Student: The target is a DUF2442 domain-containing protein from Treponema: MHEKNGIVYSDNPEPMLTVLEIKHMYSGVYMVKFSNDQIRLFDSTILKGEVFEPLSRPEIYENPMLKYGIVTWNNGQIDCSPEYMYKNSYEYNKSEIVVA

The starting minibinder is: NNLKTITIKSSEKFEIAKEIILKAKNGMLANQMAIFMLADSLLGIEKPGYGIFQFDLKKKRVILNATFKGKKYKVIVEQ

All structures and outcomes here are computed predictions, with no lab measurement behind them.

Assume I21A and M33I are introduced into the binder together. Is binding predicted to drop?

Tutor: No, it's predicted to stay about level, and the start remains the running best. The pose changes, though. In helix 2, M33 lies against the target's K67, Y68, I70 and D79, whereas I33 meets another patch: V29, L41, D43 and Y90. In helix 1, I21 grazes target M1 and V8, while A21 has no lasting contact. A similar ranking can hide a different way of docking.

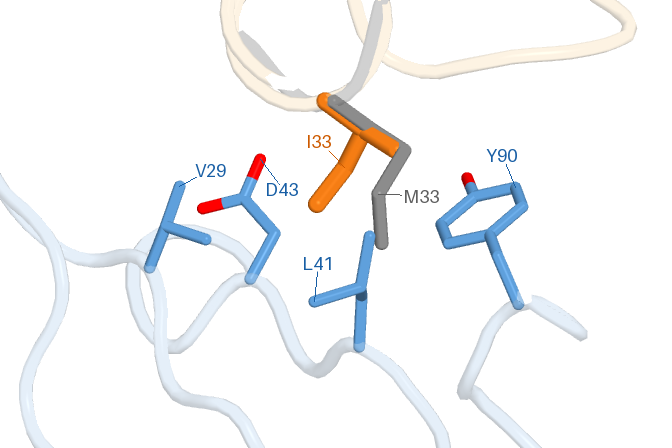
M33I by target V29, L41, D43 and Y90, with the old binder laid onto the new pose (old side chain gray, new orange, target residues blue). Each close-up shows one of several predicted models, with close polar atoms joined by dashes; the discussion ignores those that don't recur across predictions.

Student: Is the effect of N31E with Q54E on affinity positive, negative, or null?

Tutor: Positive, by a large predicted margin, so this variant becomes the running best. In helix 2, N31 only brushes target M1 and D11. E31 hydrogen bonds to both their backbones and rests against target M1 and S10, despite D11's like charge nearby. On strand 2, position 54 keeps its contact with target Y9, and Y50 gains one with target P13. The new hydrogen bonds may explain the gain, but neither edit can be credited alone.

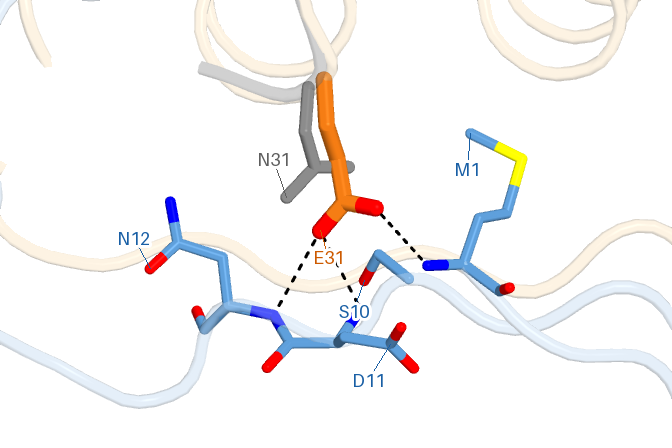
N31E with target M1, S10, D11 and N12.

Student: Say what L57Q does to the interaction with the target.

Tutor: It's predicted to loosen the interaction, so L57 stays. This loop leucine lightly touches target E3 and G6, while glutamine hydrogen bonds to E3 and to the backbone of G6. Those added bonds don't explain the loss.

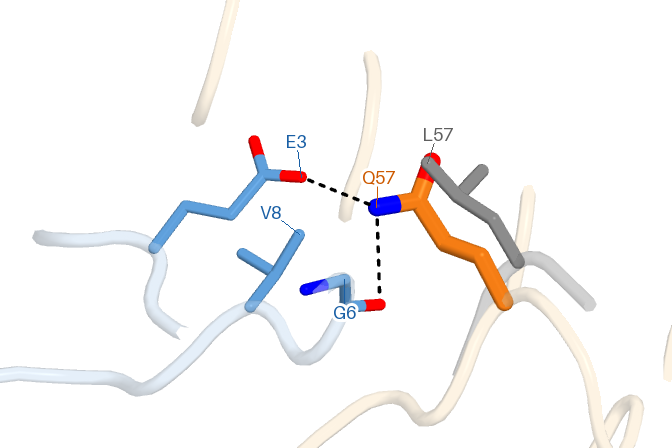
L57Q with target E3, G6 and V8.

Student: If I21L is the only difference from the running best, does binding remain the same?

Tutor: No, it's expected to decrease, and I21 is kept. Isoleucine skims target M1 and V8 from helix 1, but leucine reaches only M1, although binder F53 picks up target Y9. Perhaps the differently branched side chain fits less well between the helix and the target.

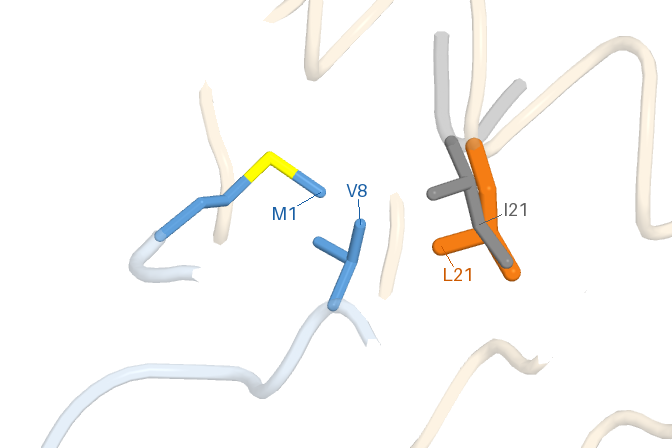
I21L with target M1 and V8.

Student: Assume A30S is introduced. Is binding predicted to drop?

Tutor: No, it's predicted to rise, and S30 joins the running best. The backbone of this loop residue already hydrogen bonds to target D79. Serine preserves that bond and adds another from its side chain. A small hydroxyl is a good partner for a carboxylate, which probably accounts for the improvement.

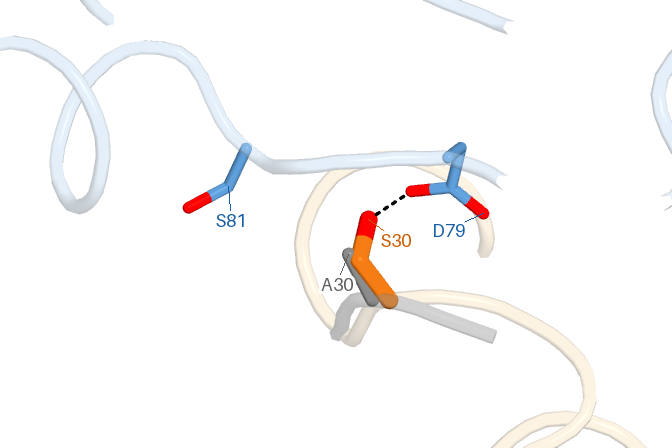
A30S with target D79 and S81.

Student: Is the effect of M33V on affinity positive, negative, or null?

Tutor: Strongly negative in the prediction, so M33 stays. Methionine reaches from helix 2 to target K67, Y68, I70 and D79. With valine, the binder can't be placed reliably, leaving no new contacts to interpret. Since the earlier variant containing I33 docks elsewhere, this patch may need a long, flexible side chain with no branch near the backbone.

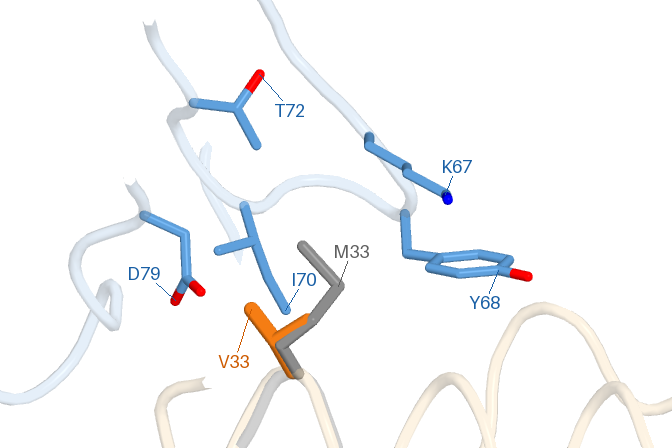
M33V laid onto the earlier design's pose, with target K67, Y68, I70, T72 and D79.

Student: Say what Q32N does to the interaction.

Tutor: It greatly loosens the modelled interaction and isn't carried forward. Q32, in helix 2, nestles against target M16, I70 and P82 and hydrogen bonds to the backbone of target L17. The asparagine variant has no trustworthy docking arrangement. Its amide sits on a chain one carbon shorter, so it plausibly can't reach that backbone.

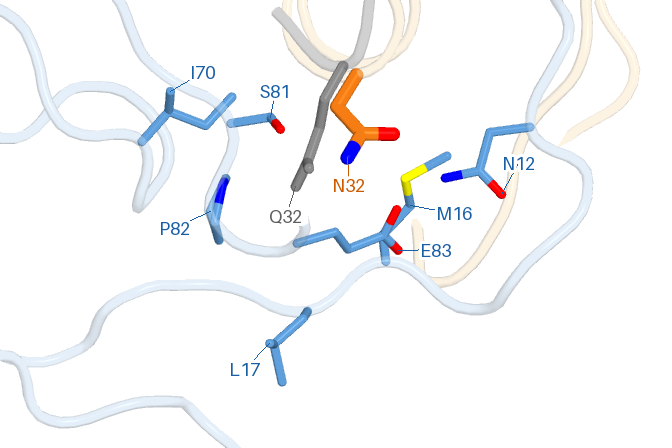
Q32N laid onto the earlier design's pose, with target residues including M16, L17, I70 and P82.

Student: If Y50K and I52P are the only differences from the running best, does binding remain the same?

Tutor: No, it's predicted to decrease sharply, and neither edit is kept. On strand 2, Y50 leans on target P13 and I52 just reaches target S10. The variant docks differently, with K50 grazing target Y26 and P52 making no stable contact. Proline lacks a backbone NH and often disrupts strands, but losing the aromatic ring could matter too.

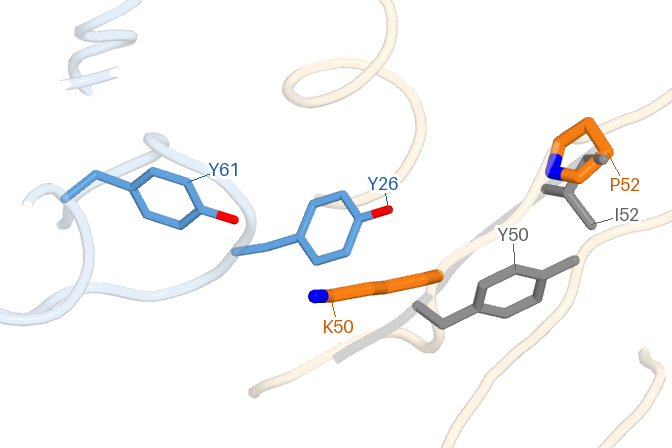
Y50K and I52P with target Y26 and Y61, the old binder laid onto the new pose.

Student: Assume I52N is introduced. Is binding predicted to drop?

Tutor: No, it's predicted to rise, making this the running best. Both side chains only skim target S10, so direct contact doesn't explain the gain. Nearby, binder Y50 gains contact with target E14, which suggests that asparagine may help strand 2 settle against the target.

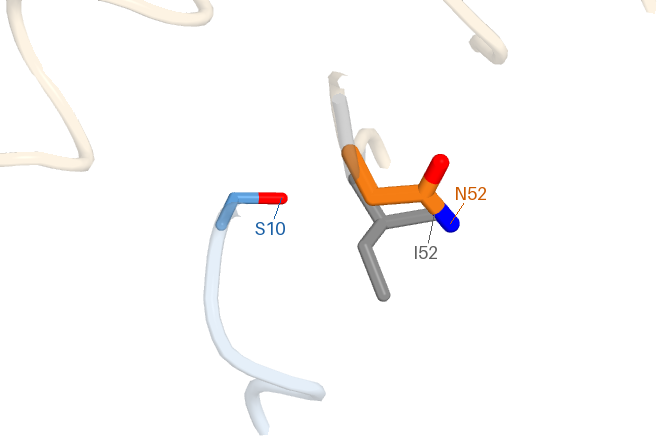
I52N with target S10.

Student: Is the effect of Q32F on affinity positive, negative, or null?

Tutor: Negative, with a large predicted loss, so Q32 remains. The ring still touches target M16 and meets P13, S81 and E83, but it gives up target I70, P82 and the hydrogen bond to L17. Binder M33 also loses target K67, and binder K47 loses target Y68. Taken with Q32N, this suggests that the site needs both a polar tip and the reach of glutamine.

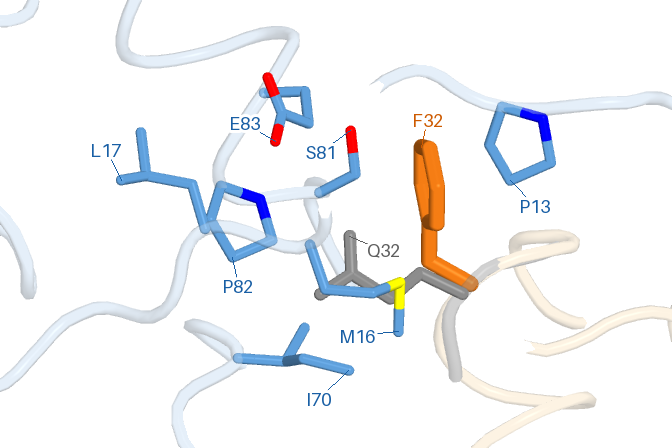
Q32F with target P13, M16, L17, I70, S81, P82 and E83.

Student: Say what D40Y does to the interaction.

Tutor: It's predicted to loosen it a great deal, so D40 is retained. From helix 2, aspartate sits against target Y68 and hydrogen bonds to it, while tyrosine makes only glancing contact. The short carboxylate seems well placed to accept a bond from that target hydroxyl, and a second ring apparently offers no substitute.

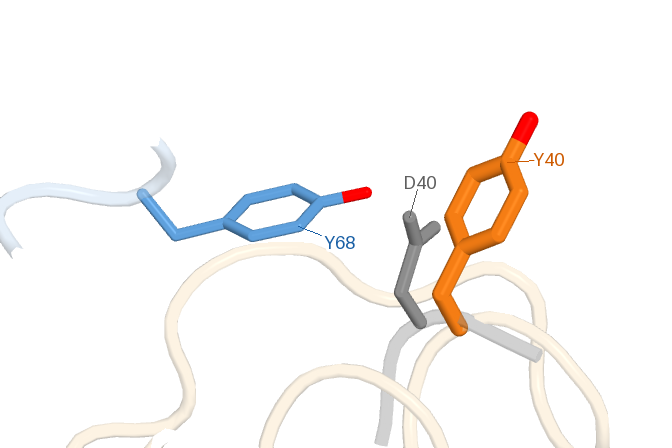
D40Y with target Y68.

Student: If A24K is the only difference from the running best, does binding remain the same?

Tutor: No, computed binding falls steeply, and A24 stays. This helix 1 alanine scarcely meets target M1. Lysine makes fuller contact with it, but the neighboring binder residue K25 loses target V8. There may be too little room for a long, charged side chain without disturbing the packing around it.

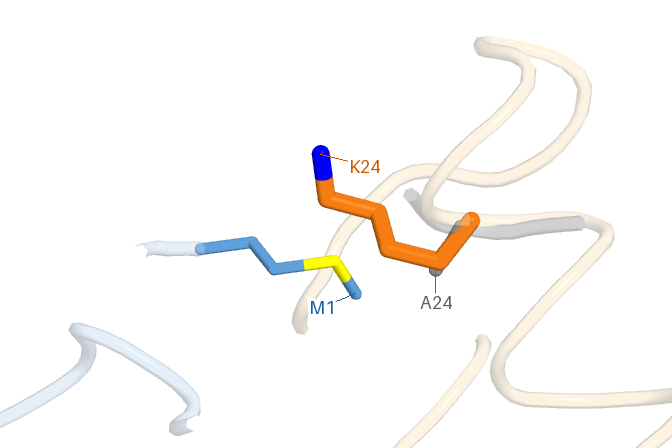
A24K with target M1.

Student: Assume F53V is introduced. Is binding predicted to drop?

Tutor: Yes, it's predicted to drop, so F53 is kept. Either residue on strand 2 touches target M1 and S10 and bonds to S10 through its backbone. In helix 1, K25 loses its packing against target M1 and gains some against E3, while binder A24 closes on M1. These contacts give no clear cause, though the larger ring may fill the space beside M1 better.

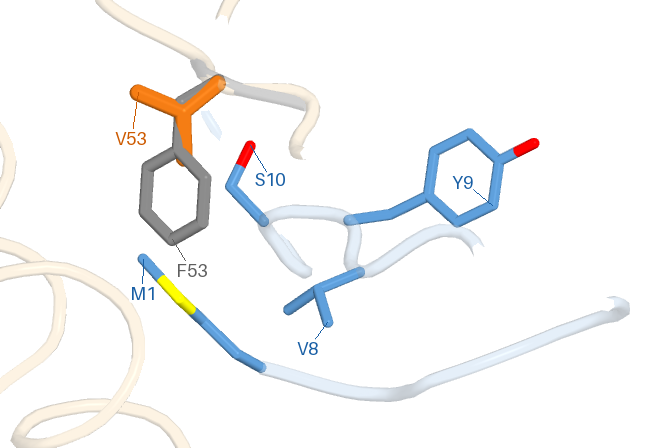
F53V with target M1, V8, Y9 and S10.

Student: Is the effect of G49E on affinity positive, negative, or null?

Tutor: Positive, by prediction, and E49 enters the running best. Glycine and glutamate make the same backbone hydrogen bond to the backbone of target M16, so no new contact accounts for it. Replacing a flexible glycine might steady this end of strand 2.

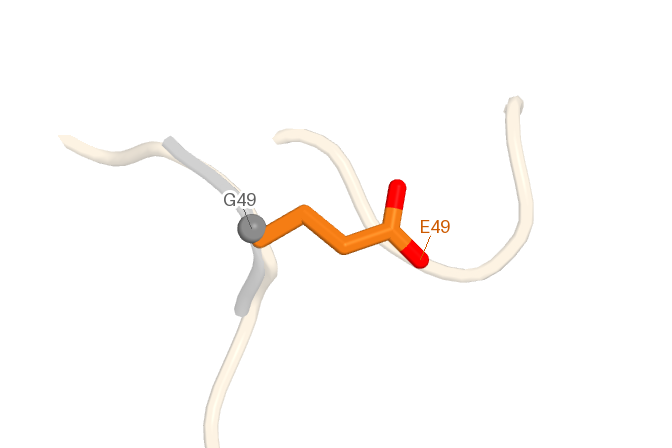
Close-up of G49E in the binder.

Student: Say what E54D does to the interaction.

Tutor: It loosens the predicted interaction, so E54 stays. Glutamate lies against target Y9 from strand 2, whereas aspartate holds no steady contact, and the pose shifts. Binder E49 and Y50 gain target P15, and Y50 bonds to the backbone of target P13. However, binder K25 loses target M1 and V8, and binder E31 loses target S10. The charge is unchanged, so length is the likely issue.

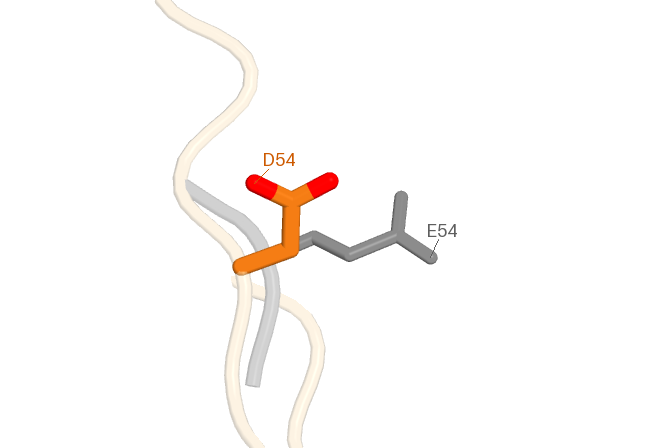
E54D, with the old binder laid onto the new pose.

Student: If S30H is the only difference from the running best, does binding remain the same?

Tutor: No, it's expected to decrease greatly, and S30 is kept. The loop serine bonds to target D79 through both backbone and side chain, and touches target S81. Histidine contacts D79 and keeps a side-chain bond, but the backbone bond and the S81 contact disappear, and binder M33 loses D79. Its bulk probably pushes the loop away.

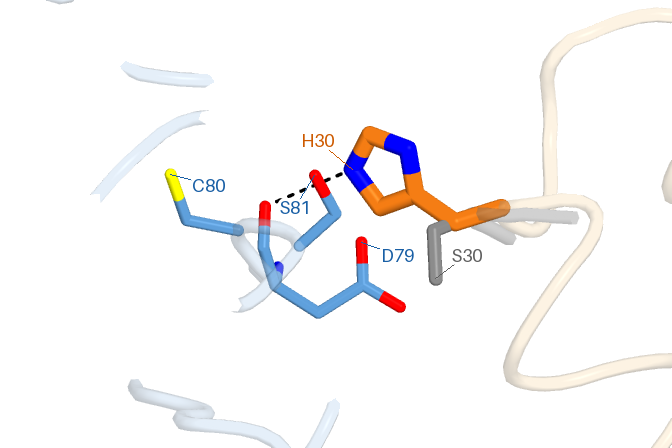
S30H with target D79, C80 and S81.

Student: Which variant is best overall?

Tutor: The one carrying A30S, N31E, G49E, I52N and Q54E. Its predicted binding is far better than the start's, and its interface is modelled with confidence. Its sequence is: NNLKTITIKSSEKFEIAKEIILKAKNGMLSEQMAIFMLADSLLGIEKPEYGNFEFDLKKKRVILNATFKGKKYKVIVEQ

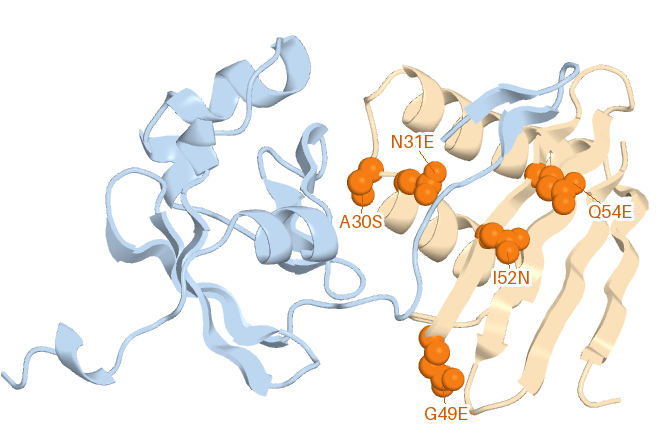
The final complex, with the target pale blue, the binder pale orange and side chains that differ from the start as orange spheres.

Student: What does this target want from a binder?

Tutor: The predictions favor a helix 2 that covers the target's M16, Y68 and I70, using a flexible methionine at 33 and an aromatic ring at 36, though no variant tests the latter. Around these they favor polar groups of matching reach: a small serine at 30 for target D79, glutamine at 32 for the backbone of target L17, and aspartate at 40 for target Y68.

Strand 2 supplies backbone pairing, from binder positions 49, 53 and 55 to target M16, S10 and V8 respectively. There the predictions prefer phenylalanine at 53, along with glutamate at 49 and asparagine at 52, which may both act indirectly. The glutamates at 31 and 54 are favored as a pair, the first bonding to the target's backbone at M1, D11 and N12, the second lying against target Y9. In helix 1, K25 forms a salt bridge with target E3, and I21 and a small A24 are best retained, as is L57 in the loop.

The predictions argue against bulk at binder positions 24, 30, 32 and 40, shorter side chains at 32, 33, 53 and 54, and lysine at 50 combined with proline at 52.